The target is the PTS sugar transporter subunit IIA from a Spirochaetales bacterium.

Target sequence: MDITKYLSKECILFIEDTQDRGRVLELLIEAAHRAGKVKDKLRFAEVVAARELIVSTGIGVGVAVPHAKLKTLDSFFIALGIMKKGVDWEAIDGQPVTLVFLIGGPEYNQKEYLHILAQIVQVVKNTDKREKLRNAQTPEEVLSLLSS

Starting minibinder sequence: DDDFDPEEYFIILMQVYALLLFEYYESNDDDDDDDDDDDDDDEEFIKELLIDFVNTFNPLVDQFLKSGNEYAIKIIKKFKKKYKDLYEKIQALQ

Predicted starting complex, target first:
């Protein structure tokens, strides 16, 4: 159960010039689109935004897991954003987010979605791994950290 | 590699519970009685996962409350206030 199977180098972004949640999501969705993971960017963005309005996906400790499930998607993917400056995600602990795992996938496969979420939690509960991810400078470094 | 801060892990578990319960309720609300195949397996799996989270989560809450950990108590109060309905449903899963 290695989350790197959902994550390609093209979908790992180092975001430096915004602290706006909406802009971060736009950048990640654009990267997923360029990588062929999302065909309909507008629809995907609408679903992600609707989910964020109901329940914030900031899970604390500087991590967020925004997500969307669409019937037009064939498989799950992750787009990872690493921000040097924190972005407000309305997390309950008040910490700004520096690691964003955007999850997309088919509408009716909740089991796989929950396995992906569980794997993300296992990674980010480790303080050392979180800090190494925040300090990573290349997608290759990120993938190495996530597969260890 | 399993070095983690229990307070940080607790915060992560609280927010993950909120997400899981929301996904569980969204699945039930959109139910069209198309429940003749794998959808039933997914719902049962999600329910079992939520029960496992509750059985892990509640002892951690008790431990933090008994220890007098003011940071954890503050976060528990914010969770109850912000997600009152979800918190009550988490407690009812036992």
């Amino acid at each position: 159960m290695d989350i790197t199977k959902y994550l390609s180098k093209e979908c790992i972004l180092f975001i430096e010039d915004t602290q706006d949640r909406g802009r971060v999501l736009e950048l990640l969705i654009e990267a997923a689109h360029r990588a062929g993971k999302v065909k309909d960017k507008l629809r995907f963005a609408e679903v992600v935004a609707a989910r964020e309005l109901i329940v914030s996906t900031g899970i604390g400790v500087g991590v967020a897991v925004p997500h969307a499930k669409l019937k037009t998607l064939d498989s799950f993917f992750i787009a990872l954003g690493i921000m040097k400056k924190g972005v407000d995600w309305e997390a309950i602990d008040g910490q700004p987010v520096t690691l964003v795992f955007l999850i997309g996938g088919p509408e009716y496969n909740q089991k796989e979605y929950l396995h992906i979420l569980a794997q993300i939690v296992q990674v980010v509960k480790n303080t050392d791994k979180r800090e190494k991810l925040r300090n990573a400078q290349t997608p290759e470094e990120v993938l190495s950290l996530l597969s260890s | 590699d399993d070095d983690f801060d229990p307070e940080e892990y607790f915060i992560i578990l609280m927010q993950v519970y909120a997400l899981l319960l929301f996904e569980y309720y969204e699945s039930n609300d959109d139910d069209d009685d198309d429940d003749d195949d794998d959808d039933d397996d997914d719902e049962e799996f999600i329910k079992e996962l939520l029960i496992d989270f509750v059985n892990t989560f509640n002892p951690l809450v008790d431990q933090f409350l008994k220890s007098g950990n003011e940071y954890a108590i503050k976060i528990i109060k914010k969770f109850k206030k912000k997600y009152k309905d979800l918190y009550e449903k988490i407690q009812a899963l036992q």

Every structure and every effect on binding described here is predicted by computation rather than measured.

## Variant 1: F79R

Binder Phe79, in helix 3, rests against target Ile92. With arginine in its place, the variant scores below the parent sequence, here the starting design, and is dropped. No reliable model of the complex emerges, but a charged side chain is probably a poorer cover for isoleucine than an aromatic ring.

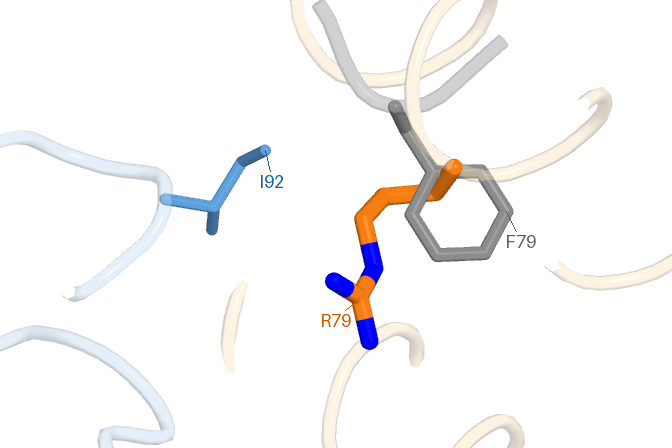
F79R beside target Ile92, with the old side chain in gray, the new one in orange and the target in blue. The close-ups each come from a single predicted structure, whose polar contacts are dashed; the description keeps to bonds found in a majority of the models.

## Variant 2: D1N, Y9F, I46L

Binder Asp1 grazes target Asn126, Tyr9 in helix 1 lies against target Lys125, and Ile46 in helix 2 meets target Gln110 and Leu114. The three mutations leave the prediction essentially unchanged, so the parent sequence stays. The new contacts are uncertain, though such conservative exchanges may preserve much of the original chemistry.

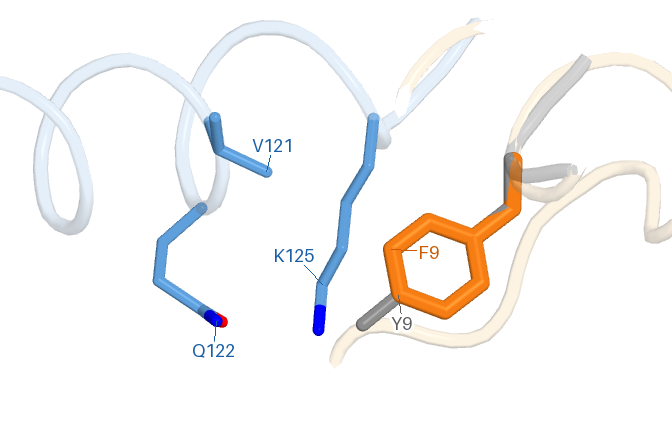
Y9F with target Val121, Gln122 and Lys125.

## Variant 3: D5N, E23R, F79L

Binder Glu23, in helix 1, forms salt bridges with target Arg51 and Lys69, hydrogen-bonds to target His67 and leans on target Tyr113. Binder Asp5 brushes target Thr127, and Phe79 covers target Ile92.

This combination is expected to reduce affinity and is set aside. Its placement on the target is unresolved. I suspect repulsion from putting arginine into a basic site, although losing the Phe79 ring could also contribute.

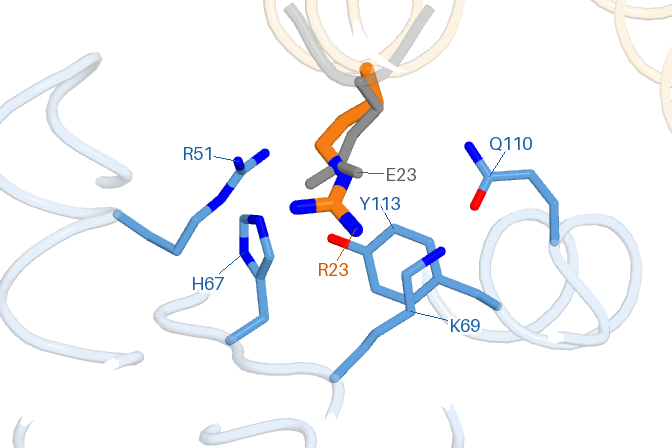
E23R among target Arg51, His67, Lys69 and Tyr113.

## Variant 4: E8M, V16Y, Y71K

In binder helix 1, Glu8 touches target Val61 and pairs with target Arg130, while Val16 sits against target Ile59. Tyr71, in binder helix 3, only skims target Asp93.

The variant comes out behind in the prediction and is not kept. There is no dependable structure, but methionine cannot make the salt bridge, and tyrosine may be too bulky for the space valine fills. These effects cannot be separated here.

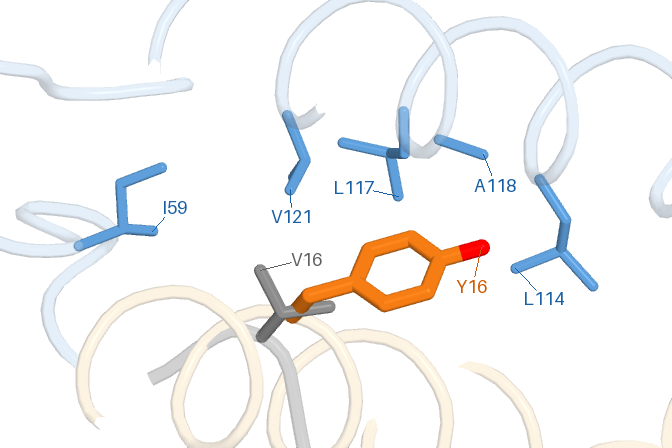
V16Y with target Ile59, Leu114, Leu117, Ala118 and Val121.

## Variant 5: K82L

Lys82, in binder helix 3, donates a hydrogen bond to the backbone of target Glu90. Leucine scores below the parent sequence, so lysine stays. The complex is not modelled with confidence, but a leucine side chain has no donor, making loss of that bond a plausible cause.

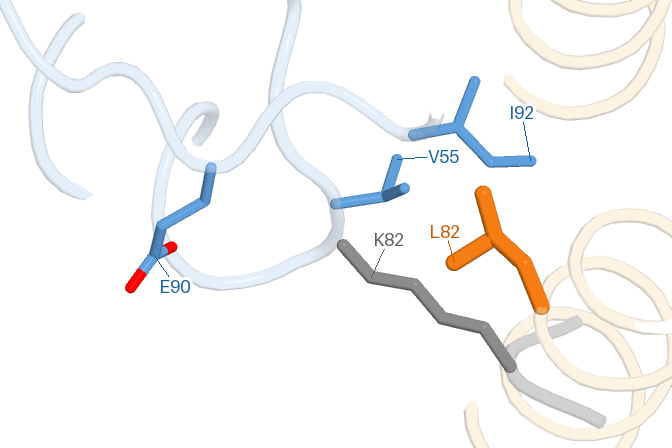
K82L near target Val55, Glu90 and Ile92.

## Variant 6: D3L, F4K, D42E

In the binder's opening loop, Asp3 makes a backbone-to-backbone hydrogen bond with target Thr127, and Phe4 lightly touches target Lys125 and Thr127. Binder Asp42, in helix 2, sits at the fringe of the target stretch from Tyr108 to Lys111.

Predicted affinity falls, and the mutations are discarded. No trustworthy pose results, and the old contacts offer little explanation, since a backbone bond need not depend on the side chain.

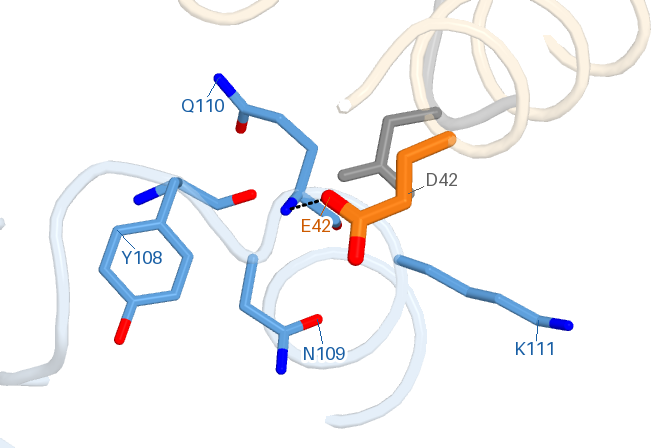
D42E alongside target Tyr108, Asn109, Gln110 and Lys111.

## Variant 7: Q15P

From binder helix 1, Gln15 hydrogen-bonds to the backbone of target Gly58 and contacts target Ile59 and Ile92. Proline is expected to reduce affinity and is not adopted. The bound arrangement is uncertain, but proline removes both the side-chain amide and a backbone NH, so it may distort the helix as well as sacrifice the bond.

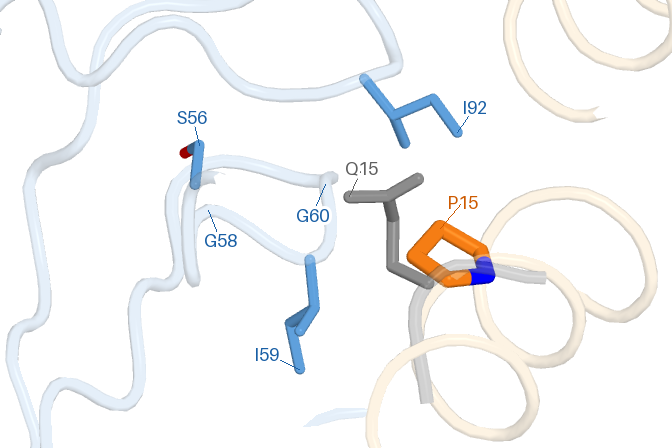
Q15P with target Ser56, Gly58, Ile59 and Ile92.

## Variant 8: L19G

One turn along, binder Leu19 nestles against target Val55 and Thr57. The glycine variant scores below the parent sequence, which is retained. No convincing pose is available. Glycine presumably leaves a gap over this target loop, and its flexibility may also loosen the helix.

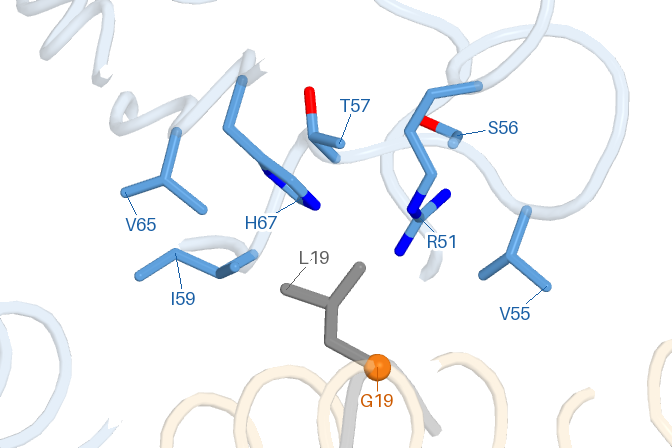
L19G with target Val55, Thr57, Ile59, Val65 and His67.

## Variant 9: L20V

Binder Leu20, also in helix 1, contacts Leu114 on a target helix. Valine comes out ahead in the prediction, and this variant becomes the parent sequence.

Val20 still reaches target Leu114, and binder Val16 gains a contact with target Val121. The shorter side chain may let the helices settle together more comfortably while keeping the contact hydrophobic.

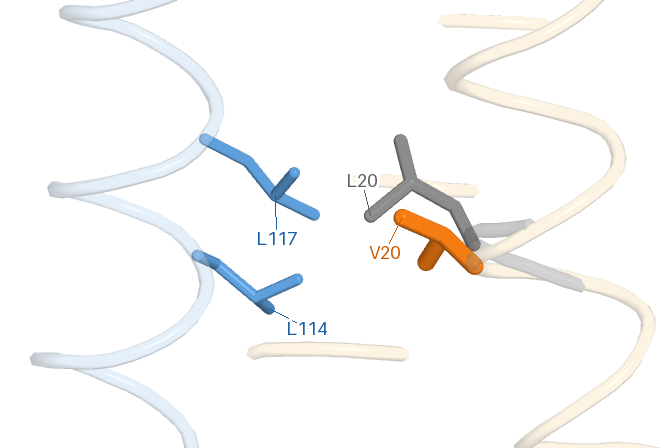
L20V beside target Leu114 and Leu117.

## Variant 10: F22N, I46L, I51K

Phe22, in binder helix 1, lies across target Arg51, Ile54 and Val55. In binder helix 2, Ile46 meets target Gln110 and Leu114, while Ile51 has no persistent target contact. Together the mutations are expected to enhance affinity, and all three join L20V in the parent sequence.

Asn22 retains only target Val55, and Leu46 only target Leu114. Binder Gln15 shifts its hydrogen bond from the backbone of target Gly58 to that of Ser56 and leaves target Ile92. Removing the ring might let helix 1 reseat, but the contacts do not clearly explain the gain, and no single mutation can take the credit.

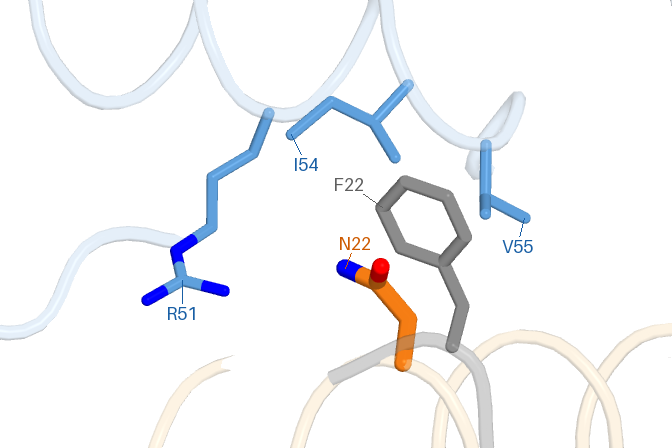
F22N with target Arg51, Ile54 and Val55.

## Variant 11: D2N

Binder Asp2 makes only glancing contact with target Asn126. Asparagine scores about level with the parent sequence and is not carried forward. It finds no lasting partner on the target, which suggests that this charge near the chain end matters little.

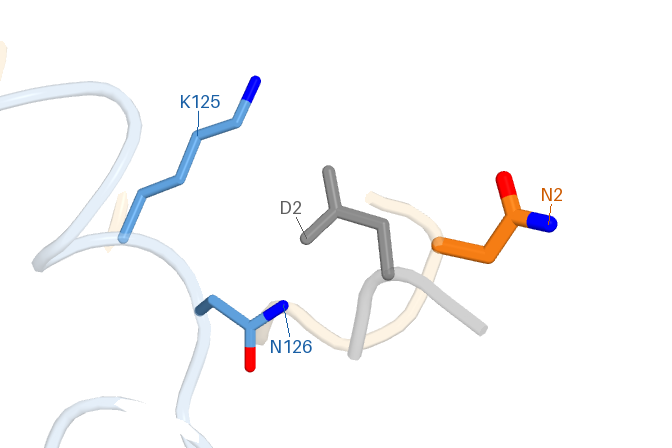
D2N near target Lys125 and Asn126.

## Variant 12: E23R, E26D, L86I

Binder Glu23 still engages target Arg51, Lys69, His67 and Tyr113. Glu26, in the following binder loop, just reaches target Arg51 and Ile54, and Leu86 in binder helix 4 grazes target Val55.

The variant falls far behind in the prediction and is rejected. It has no well-defined pose. E26D and L86I are mild changes at marginal contacts, so the charge reversal is the likeliest cause. That agrees with variant 3, although neither variant isolates E23R.

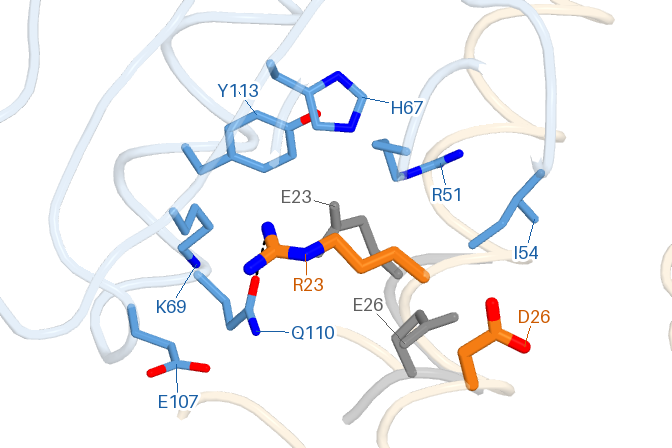
E23R and E26D with target Arg51, Ile54, His67, Lys69 and Tyr113.

## Variant 13: I11A, N22K, K82E

In binder helix 1, Ile11 rests on target Asp93 and Asn22 on target Val55, while binder Lys82 bonds to the backbone of target Glu90. A large loss of affinity is predicted, and the parent sequence stands.

Without a credible pose, I can only reason from chemistry. Alanine offers less packing surface, Lys22 would bring positive charge near target Arg51, and Glu82 would replace a donor with an acid beside target Glu90. Any or all could matter.

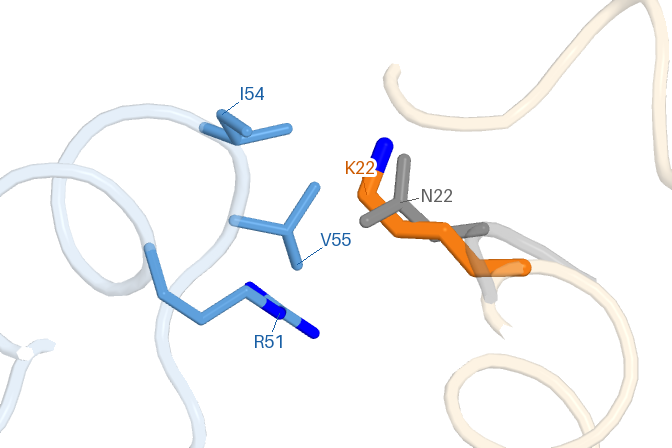
N22K beside target Arg51, Ile54 and Val55.

## Variant 14: L19I

Binder Leu19, lying against target Val55 and Thr57, is exchanged for its isomer. The variant scores above the parent sequence and replaces it.

Ile19 keeps target Thr57 but gives up Val55, so added contacts do not account for the gain. Taken with the glycine result, this suggests that the site needs hydrophobic bulk and that branching nearer the backbone fits it better.

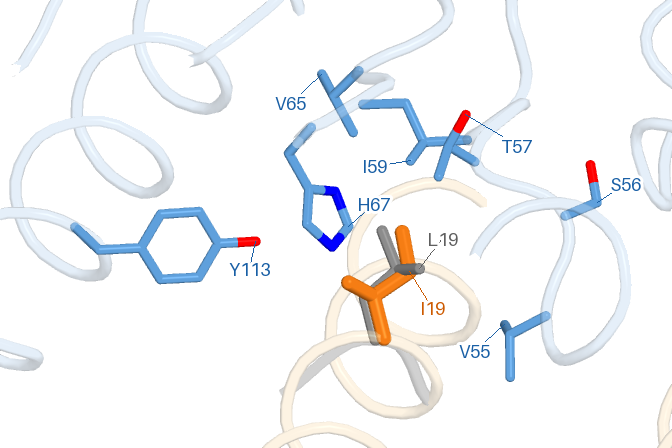
L19I among target Val55, Thr57, Ile59, Val65, His67 and Tyr113.

## Variant 15: D39K, A72M, L86K

Neither Asp39 in binder helix 2 nor Ala72 in helix 3 contacts the target consistently, and binder Leu86 only brushes target Val55. The combination is expected to enhance affinity, and all three mutations enter the parent sequence.

The new side chains are no more engaged than the old ones. Elsewhere, binder Asn22, Tyr24 and Leu49 gain contacts with target Ile54, Gln110 and Ala118, respectively. Binder Ile12 loses target Val124, and a salt bridge from binder Glu26 to target Arg51 disappears. The benefit looks indirect, perhaps arising from internal packing or from less negative charge on a very acidic binder.

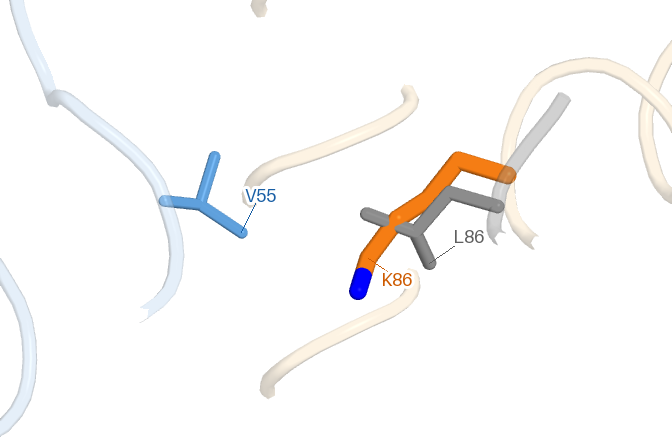
L86K near target Val55.

## Variant 16: E26Q

In the parent sequence, binder loop residue Glu26 now has no stable partner on the target. Glutamine makes no appreciable difference to predicted affinity and is not kept.

Gln26 hydrogen-bonds to target Arg51, and binder Asp3 gains a backbone hydrogen bond to target Thr127, but binder Tyr24 loses target Gln110. These changes may cancel, or the new bonds may be worth little in competition with water.

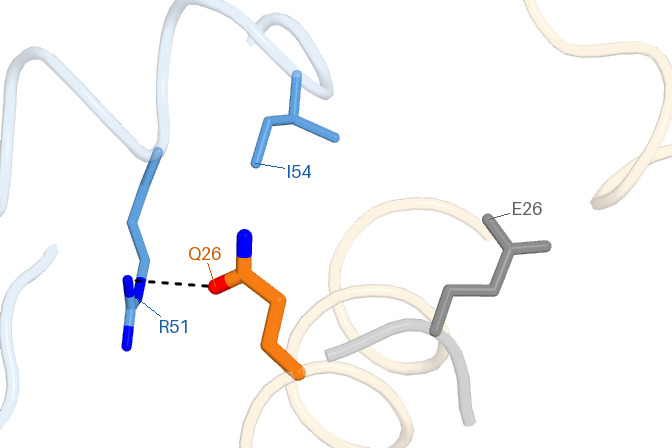
E26Q with target Arg51 and Ile54, the old binder superimposed on the new pose.

## Variant 17: E26Q, S27L, D38N

Binder Glu26 and Ser27, in the loop, and Asp38, in helix 2, all lack sustained contact with the target. This variant scores below the parent sequence and is dropped.

Gln26 only skims target Arg51 and Ile54. Target Tyr108 gathers packing from binder Leu27 and Lys39, a hydrogen bond from binder Asp34 and a light touch from Asn38, while binder Asp42 bonds to the backbone of target Asn109. However, binder Tyr24 and Leu49 lose target Gln110 and Ala118, respectively. The new peripheral contacts may come at the expense of more useful packing on the target helix.

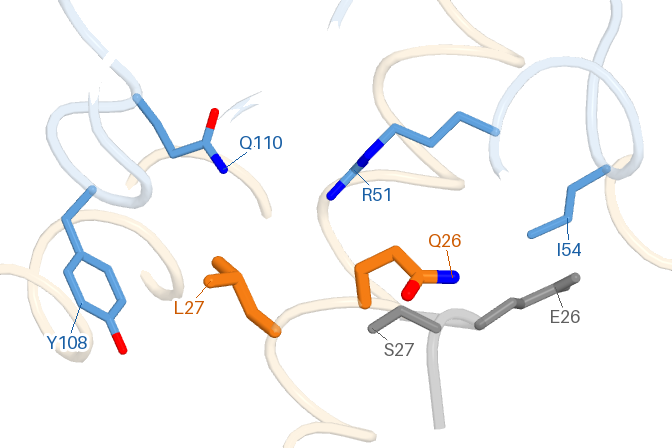
S27L and E26Q with target Arg51, Ile54, Tyr108 and Gln110, the old binder superimposed on the new pose.

## What the predictions favor

The best design is variant 15, which carries L19I, L20V, F22N, D39K, I46L, I51K, A72M and L86K. It scores far above the starting design, and its interface is modelled with confidence.

Final sequence: DDDFDPEEYFIILMQVYAIVLNEYYESNDDDDDDDDDDKDDDEEFLKELLKDFVNTFNPLVDQFLKSGNEYMIKIIKKFKKKYKDKYEKIQALQ

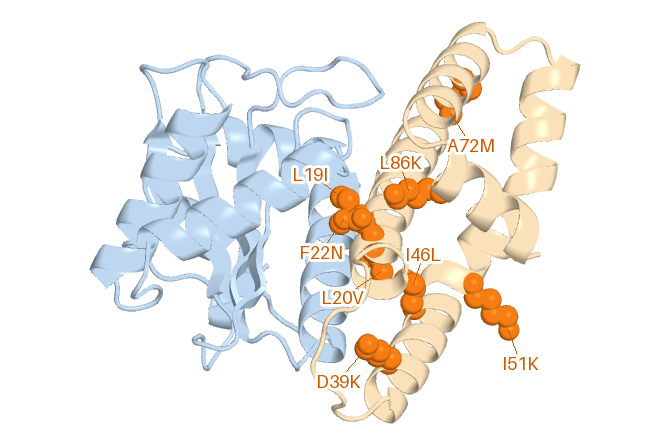
The whole final complex, with the target in pale blue, the binder in pale orange and side chains that differ from the start as orange spheres.

The predictions favor a binder whose helix 1 presents medium-sized aliphatic side chains. Ile12 meets target Val61 and Val121, Val16 meets target Ile59 and Leu117, Ile19 meets target Thr57, and Val20 meets target Leu114. Isoleucine at 19 and valine at 20 are the best-supported choices, since each improves on leucine as a single mutation.

Polar binder residues surround this strip. Glu8 pairs with target Arg130, and Glu23 with target Arg51, Lys69 and His67, so acids appear to suit both sites. Gln15 and Lys82 supply hydrogen bonds to the target backbone at Ser56 and Glu90, and a small neutral amide is accommodated at position 22. On the flanks, binder Tyr24, Phe45 and Leu49 provide hydrophobic cover around target Leu114, as binder Ile75 and Phe79 do at target Ile92.

Single mutations of the binder argue against proline at 15, glycine at 19, arginine at 79 and leucine at 82. Combined mutations suggest, less directly, avoiding positive charge at 22 and 23, near target Arg51. Extra contacts from the loop after helix 1 bring no predicted gain in the variants tried, so the predictions favor preserving the fit of the helices over extending the edge of the interface.